Mutating a nanobody against mouse Stard4

The starting design is a nanobody that sits on mouse StAR-related lipid transfer protein 4 (Stard4) mainly through its CDR3 loop, with CDR1 and CDR2 alongside. All structures here are predicted, and each effect comes from a computed assessment of the interface, not a measurement.

Target sequence: ASISTKLQNTLIQYHSIKEDEWRVAKKVKDVTVWRKPSEEFNGYLYKAQGVMDDVVNNVIDHIRPGPWRLDWDRLMTSLDVLEHFEENCCVMRYTTAGQLLNIISPREFVDFSYTVGYEEGLLSCGVSVEWSETRPEFVRGYNHPCGWFCVPLKDSPSQSLLTGYIQTDLRGMIPQSAVDTAMASTLANFYSDLRKGLR

Starting nanobody: QVQLVESGGGLVQAGGSLRLSCAASGFTFRNAAMGWYRQAPGKQRELVAAITDSGSTTYGDSVKGRFTISRGNAKNTVYLQMNSLSVEDTAVYYCARGFTFQWNSTYEVYFEYWGQGTQVTVSS

Folding the sequences together gives this model.
């Protein structure tokens, strides 16, 4: 079986989780962040949702691996596409800046990434892969199945609804309260930074 | 562009041996999980052997003890040594590039890319 298919089906399953299973973790302006316990690791699956003032293709093009991501994403400090495949998928390696005054030191991730159609829009999803090559200046984190759904708003087709599912094991010795704060803040900041990048 | 090129197939008598090779390019070989699959006429493709980037191996039940997978990272090549061959081993053998994922504390290997295959025919 294809990992692309398993990943896609897992994200669709997350997108079907009923509203009463989620707990609000943060609200900033018109962006809501929820969480529930992860079934993949000892931590949380986060959901975020907000409206973007752009069409699906441009929103997802700024999120998926590509030339625009480092222009707007202030948390991401580098992105390298290590392997390309026949479909809209790749293996990428990216790094993140230190957070919370370096309580969370810089991380690196090596992820399988796959973008596919979903309803009238797109799903861009990913999951970390085992990758033995490491670098000493980074802690290797692990993204459990994650992704972004982006669909047009029915009443306003120049806008889109962006919904993300994120469950990241940051690894290392980090207090849980710092992890919870960083995850919720990162997701809220993601939306505000992306909105600026789309202008 | 990922390329996997199998070689070493052919006709062999029952009880004999063959060594298959798979030359790989277009990706960082030393970080990849690699495997061999086979497909006999009228049957589904089945895993023969897999090897992780760290060298851990897994074998299908029907070949365990007779086949050995190995890798030469300096040559970007994965090998399959096949001993004590029988007619049941007749198939097209495919080299595959895979990924290892952690799924609820269990490591699983998923193969996404296959070569064109090499025919192995075992005669009685």
């Amino acid at each position: 079986a294809s990992i692309s298919t398993k990943l896609q089906n897992t994200l669709i399953q997350y997108h079907s989780i009923k509203e009463d299973e989620w707990r609000v973790a943060k609200k900033v302006k018109d962006v809501t962040v929820w969480r529930k316990p992860s079934e993949e690791f000892n931590g949380y699956l986060y959901k975020a949702q907000g409206v973007m003032d752009d069409v699906v293709n441009n929103v997802i093009d700024h999120i998926r691996p590509g030339p625009w991501r480092l222009d707007w994403d202030r948390l991401m400090t580098s992105l390298d596409v290590l392997e390309h495949f026949e479909e809209n998928c790749c293996v990428m390696r990216y790094t993140t800046a230190g957070q919370l005054l370096n309580i969370i030191s810089p991380r690196e991730f090596v992820d399988f990434s796959y973008t596919v159609g979903y309803e009238e829009g797109l799903l861009s999803c990913g999951v970390s892969v085992e990758w033995s090559e490491t670098r000493p200046e980074f802690v290797r984190g692990y993204n459990h199945p994650c992704g972004w759904f982006c669909v047009p708003l029915k009443d306003s087709p120049s806008q889109s609804l962006l919904t993300g599912y994120i469950q990241t094991d940051l690894r290392g010795m980090i207090p849980q309260s710092a992890v919870d704060t960083a995850m919720a803040s990162t997701l809220a900041n993601f939306y505000s930074d992306l909105r600026k990048g789309l202008r | 562009q990922v390329q996997l090129v199998e070689s070493g197939g052919g006709l062999v008598q029952a009880g004999g041996s063959l060594r298959l090779s798979c030359a790989a390019s277009g990706f960082t070989f030393r970080n990849a999980a690699m495997g061999w699959y086979r497909q006999a006429p009228g049957k589904q493709r089945e895993l023969v052997a897999a090897i992780t980037d760290s060298g851990s191996t897994t074998y299908g039940d029907s070949v365990k003890g007779r086949f050995t997978i190995s890798r030469g990272n300096a040559k970007n090549t994965v090998y399959l040594q096949m001993n004590s061959l029988s007619v049941e081993d007749t198939a097209v053998y495919y080299c595959a590039r895979g990924f290892t994922f952690q799924w609820n504390s269990t490591y699983e290997v998923y193969f996404e890319y296959w070569g064109q295959g090499t025919q192995v025919t075992v005669s009685s």

Numbering runs sequentially along each chain and follows no antibody scheme. CDR3 spans the target's first helix, around I3 and K6, and a nonpolar surface formed by F85, V91, V127 and V129. Binder T100 and Q102 use their backbones to hydrogen bond with target E130 and Y142. CDR1 lies against target E83 and W131, and CDR2 reaches target S132.

The first step is W103E, in CDR3, where the tryptophan rests against target K6 and P145. The mutation is predicted to be unfavorable for binding and is dropped. The glutamate forms a salt bridge with K6, but binder E108 loses its own bridge to that lysine, and position 103 no longer reaches P145. Trading one ion pair for another probably cannot repay the lost ring packing.

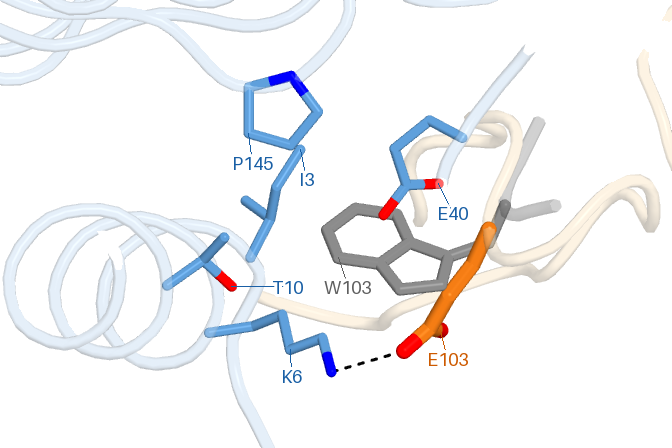
W103E near target K6 and P145, with the old side chain gray, the new one orange and target residues blue. Dashes in these pictures mark polar contacts in a single prediction; the text follows the consensus of the predictions, so the two can differ.

Next, F101L replaces a CDR3 phenylalanine that touches target I3 and V127. It renders the binder more potent at binding in the prediction, and this becomes the best design so far. Leucine contacts I3 and V129, while binder E112 gains contacts with target S4 and F112. An aliphatic side chain may fit this nonpolar patch more easily than a flat ring.

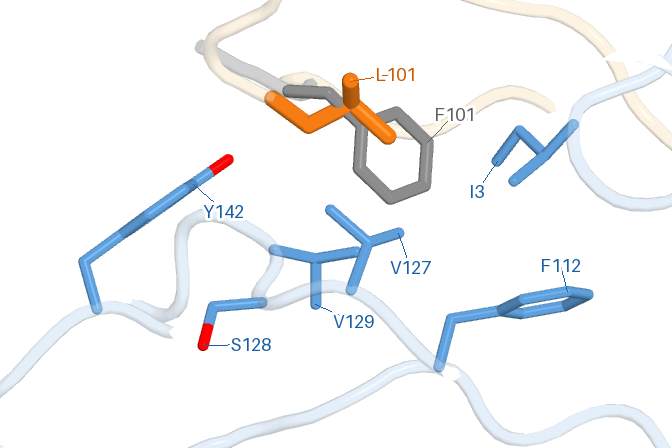
F101L among target I3, V127 and V129.

On that background, A32M lengthens a CDR1 alanine with no consistent target contact. The computed result is a probable impairment, so alanine stays. Methionine reaches target F85, but binder V2 leaves that ring and binder R97 loses its salt bridge to target E83. The added bulk may disturb the acid's pairing without offering a polar substitute.

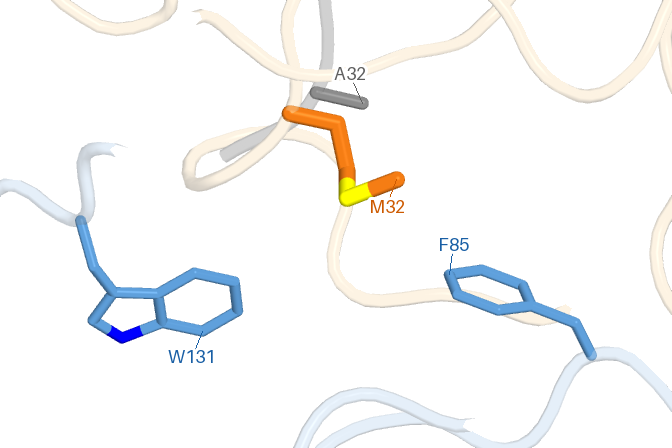
A32M beside target F85 and W131.

L101I moves the branch point of the leucine lying against target I3 and V129. This leaves predicted binding about as it is, and leucine is retained. Isoleucine touches both residues and adds target V127, while binder E112 loses its hydrogen bonds to target S4. Either aliphatic shape appears acceptable.

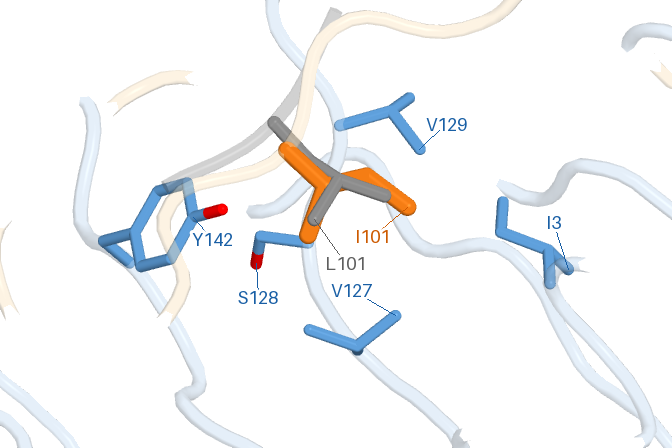
L101I with target I3, V127 and V129.

A32F puts an aromatic ring in place of the CDR1 alanine, which still has no steady partner. The modelled effect is unfavorable, and the mutation is set aside. Phenylalanine lies against target E83, F85 and W131, yet binder V2 and Y113 come off F85 and the bridge from binder R97 to E83 disappears again. As with methionine, a purely nonpolar group may leave that carboxylate poorly satisfied.

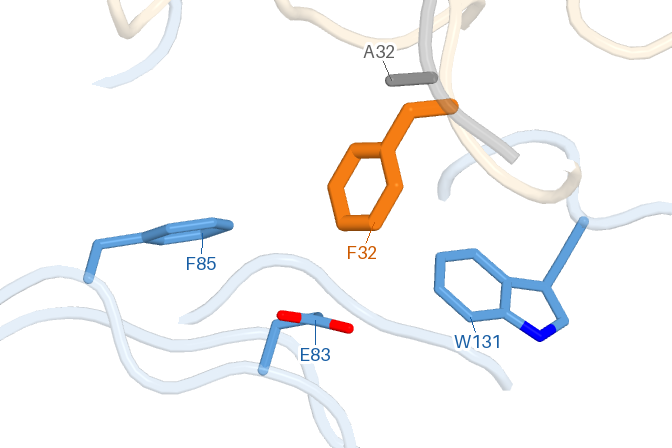
A32F with target E83, F85 and W131.

A32Y replaces the same alanine with tyrosine. Prediction places it above the best design so far, and it is carried forward with F101L. The ring contacts target E83 and W131, and the tyrosine also hydrogen bonds to E83. Since it differs from phenylalanine only by a hydroxyl, giving the acid a polar partner is the likely reason that bulk now helps.

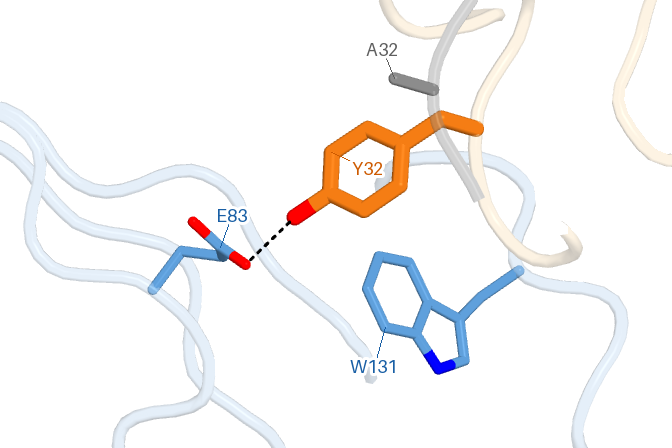
A32Y next to target E83 and W131.

W103D+N104A changes two CDR3 neighbors. In the current model, the tryptophan covers target K6, L7, T10 and P145, and the asparagine backbone hydrogen bonds to target E40. The pair is predicted to be strongly unfavorable for binding and is discarded. Aspartate pairs with K6 but sits near the like-charged E40, while alanine only grazes target E39 and E40. Lost packing and repulsion are plausible causes, echoing W103E, although the two mutations' shares cannot be separated.

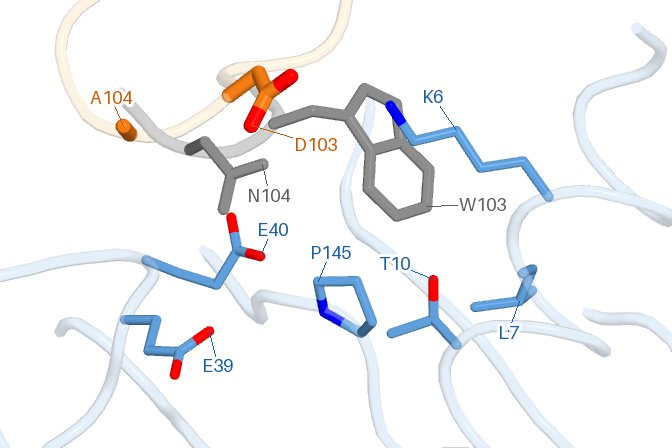
W103D+N104A with target K6, L7, T10, E39, E40 and P145.

D53Y+Q102Y alters CDR2 and CDR3 together. The aspartate hydrogen bonds to target S132, and the glutamine bonds to target E130 while resting on Y142 and H144. The pair is expected to make the binder neither more nor less potent, and is not adopted. Binder Y53 now supplies a hydrogen bond to E130, and binder Y102 preserves the packing and the backbone bond to Y142. A backbone bond needs no particular side chain, which may explain some of this tolerance.

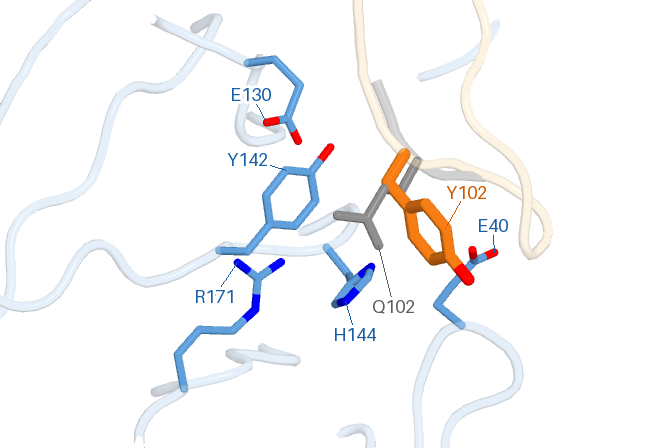
Q102Y near target E130, Y142 and H144.

R97M, at the base of CDR3, replaces the arginine that forms a salt bridge with target E83. The calculation indicates a probable improvement, and a large one, so it joins A32Y and F101L. Methionine settles against target F85, binder V2 returns to that ring, and binder F27 and T28 regain contact with E83. With binder Y32 already bonding to the acid, a nonpolar neighbor for F85 may be worth more than the ion pair.

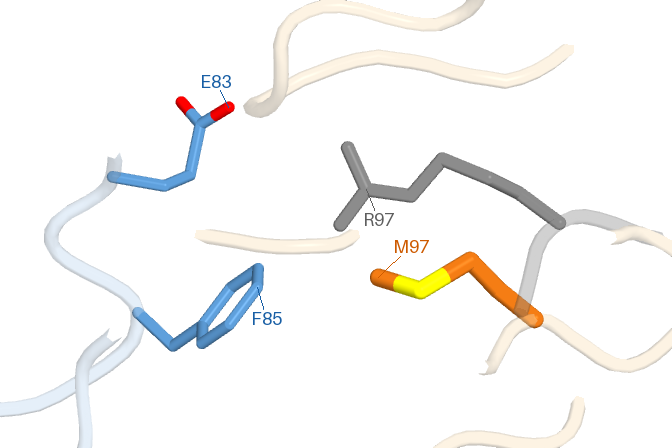
R97M beside target E83 and F85.

D53N removes the charge from the CDR2 aspartate, which now only brushes target S132. It greatly weakens predicted binding and is not kept. Asparagine makes marginal contact with target E130, W131 and S132. Elsewhere, binder Y107 loses its hydrogen bond to E130, and binder F111 loses its backbone pairing with target I3. The local contacts do not explain so large an effect.

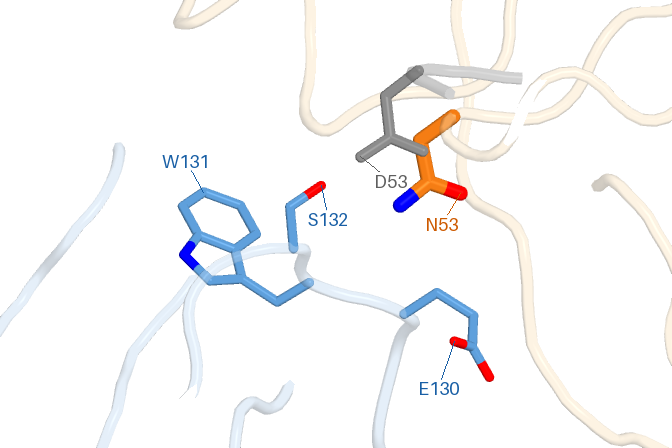
D53N near target E130, W131 and S132.

M97D+Y110D introduces two acids into CDR3, where methionine touches target F85 and tyrosine lies against target I3 and K6. The computed effect is highly unfavorable, and both mutations are dropped. The binder cannot be placed reliably, so no new contacts can be read. Short, charged side chains are presumably poor covers for F85 and I3, though neither mutation is tested alone.

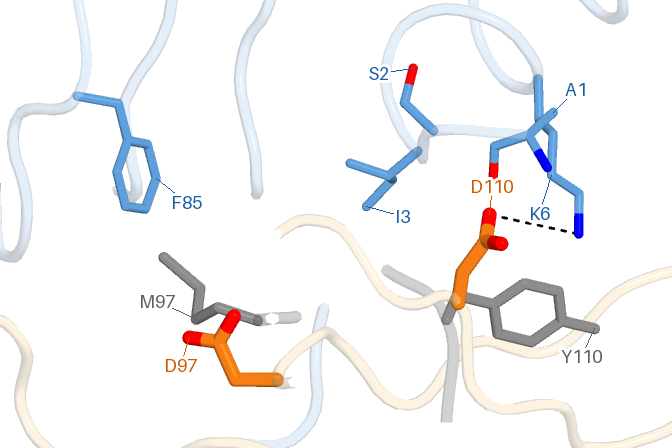
M97D+Y110D with target I3, K6 and F85.

D53H revisits the aspartate at the fringe of target S132. Prediction places it about level with the best design so far, and aspartate remains. Histidine rests against target E130, and binder T100 gains a hydrogen bond to that residue. A negative charge thus seems unnecessary at position 53, and its removal alone is unlikely to explain the asparagine result.

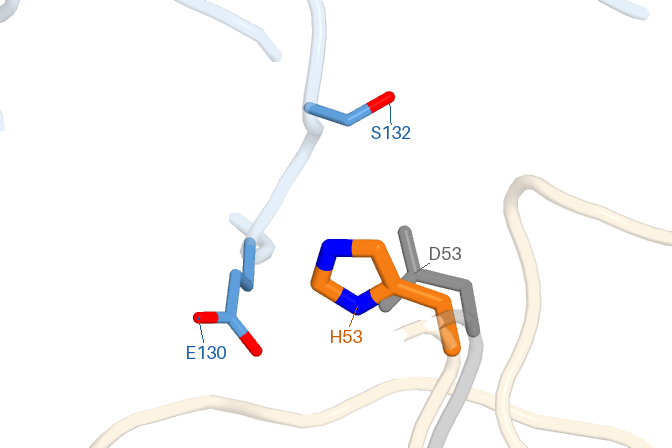
D53H beside target E130 and S132.

F99M replaces a CDR3 ring surrounded by target I3, F85, V91, F112 and V129. It is modelled as roughly neutral for binding, and phenylalanine stays. Methionine keeps the contacts with I3, F112 and V129, while binder Y32 picks up V91. A flexible nonpolar chain apparently fills enough of this space.

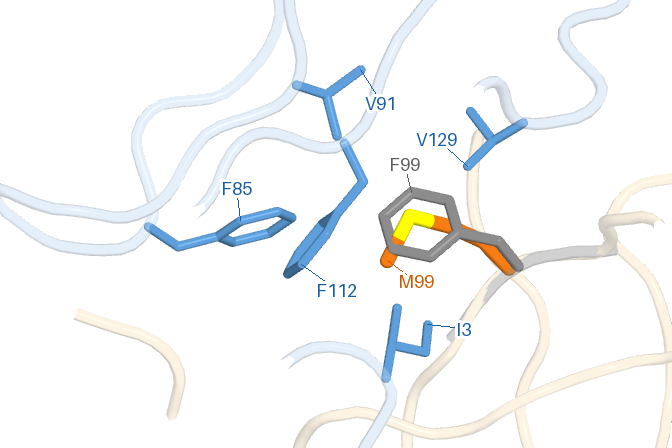
F99M among target I3, F85, V91, F112 and V129.

F99K+W103V changes that same phenylalanine along with the tryptophan lying on target K6, L7 and P145. The pair renders the binder far less potent in the prediction and is rejected. No dependable binding geometry emerges. Burying a lysine among nonpolar residues and shrinking the tryptophan could both be costly, but this step cannot distinguish them.

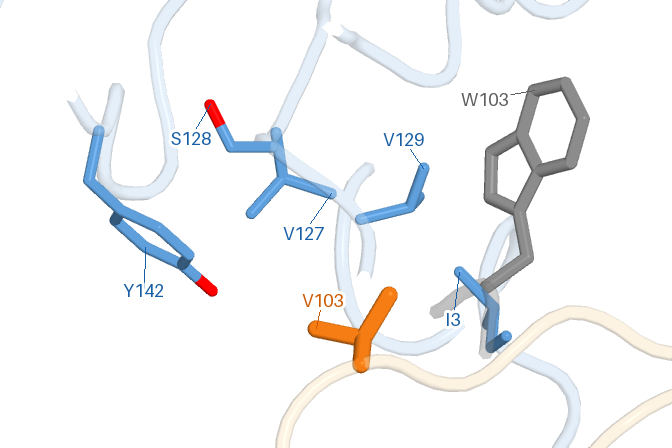
W103V, with the old binder overlaid on the new pose, near target I3, V127, V129 and Y142.

The best design overall is A32Y+R97M+F101L, which has a confidently modelled interface and is predicted to bind far better than the start.

Final sequence: QVQLVESGGGLVQAGGSLRLSCAASGFTFRNYAMGWYRQAPGKQRELVAAITDSGSTTYGDSVKGRFTISRGNAKNTVYLQMNSLSVEDTAVYYCAMGFTLQWNSTYEVYFEYWGQGTQVTVSS

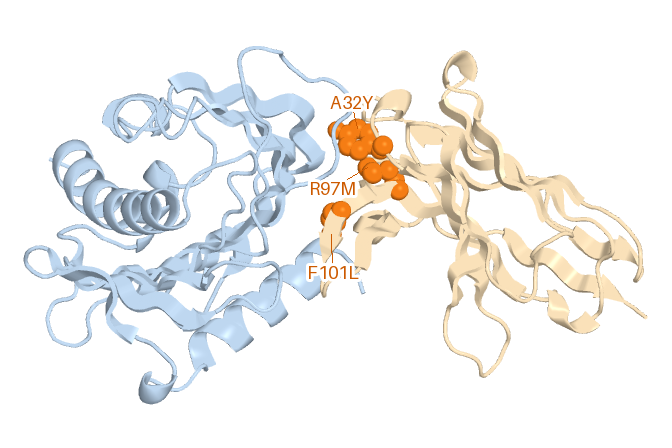
The whole final complex, with the target pale blue, the binder pale orange and side chains that differ from the start as orange spheres.

Against this target, the predictions favor a nonpolar CDR3 center: methionine at binder position 97 against target F85, phenylalanine or methionine at 99, and leucine or isoleucine at 101 near target V129. Beside it, they favor tyrosine at binder position 32, which combines packing with a hydrogen bond to target E83. Binder W103 and Y110 cover the target's first helix, while backbone hydrogen bonds from binder T100, Q102 and F111 hold the loop against target E130, Y142 and I3.

The predictions disfavor purely nonpolar bulk at binder position 32, an acid at 103, and asparagine at 53, although histidine is tolerated there. On the evidence of paired mutations only, they also argue against aspartate at 97 and 110, lysine at 99 and valine at 103.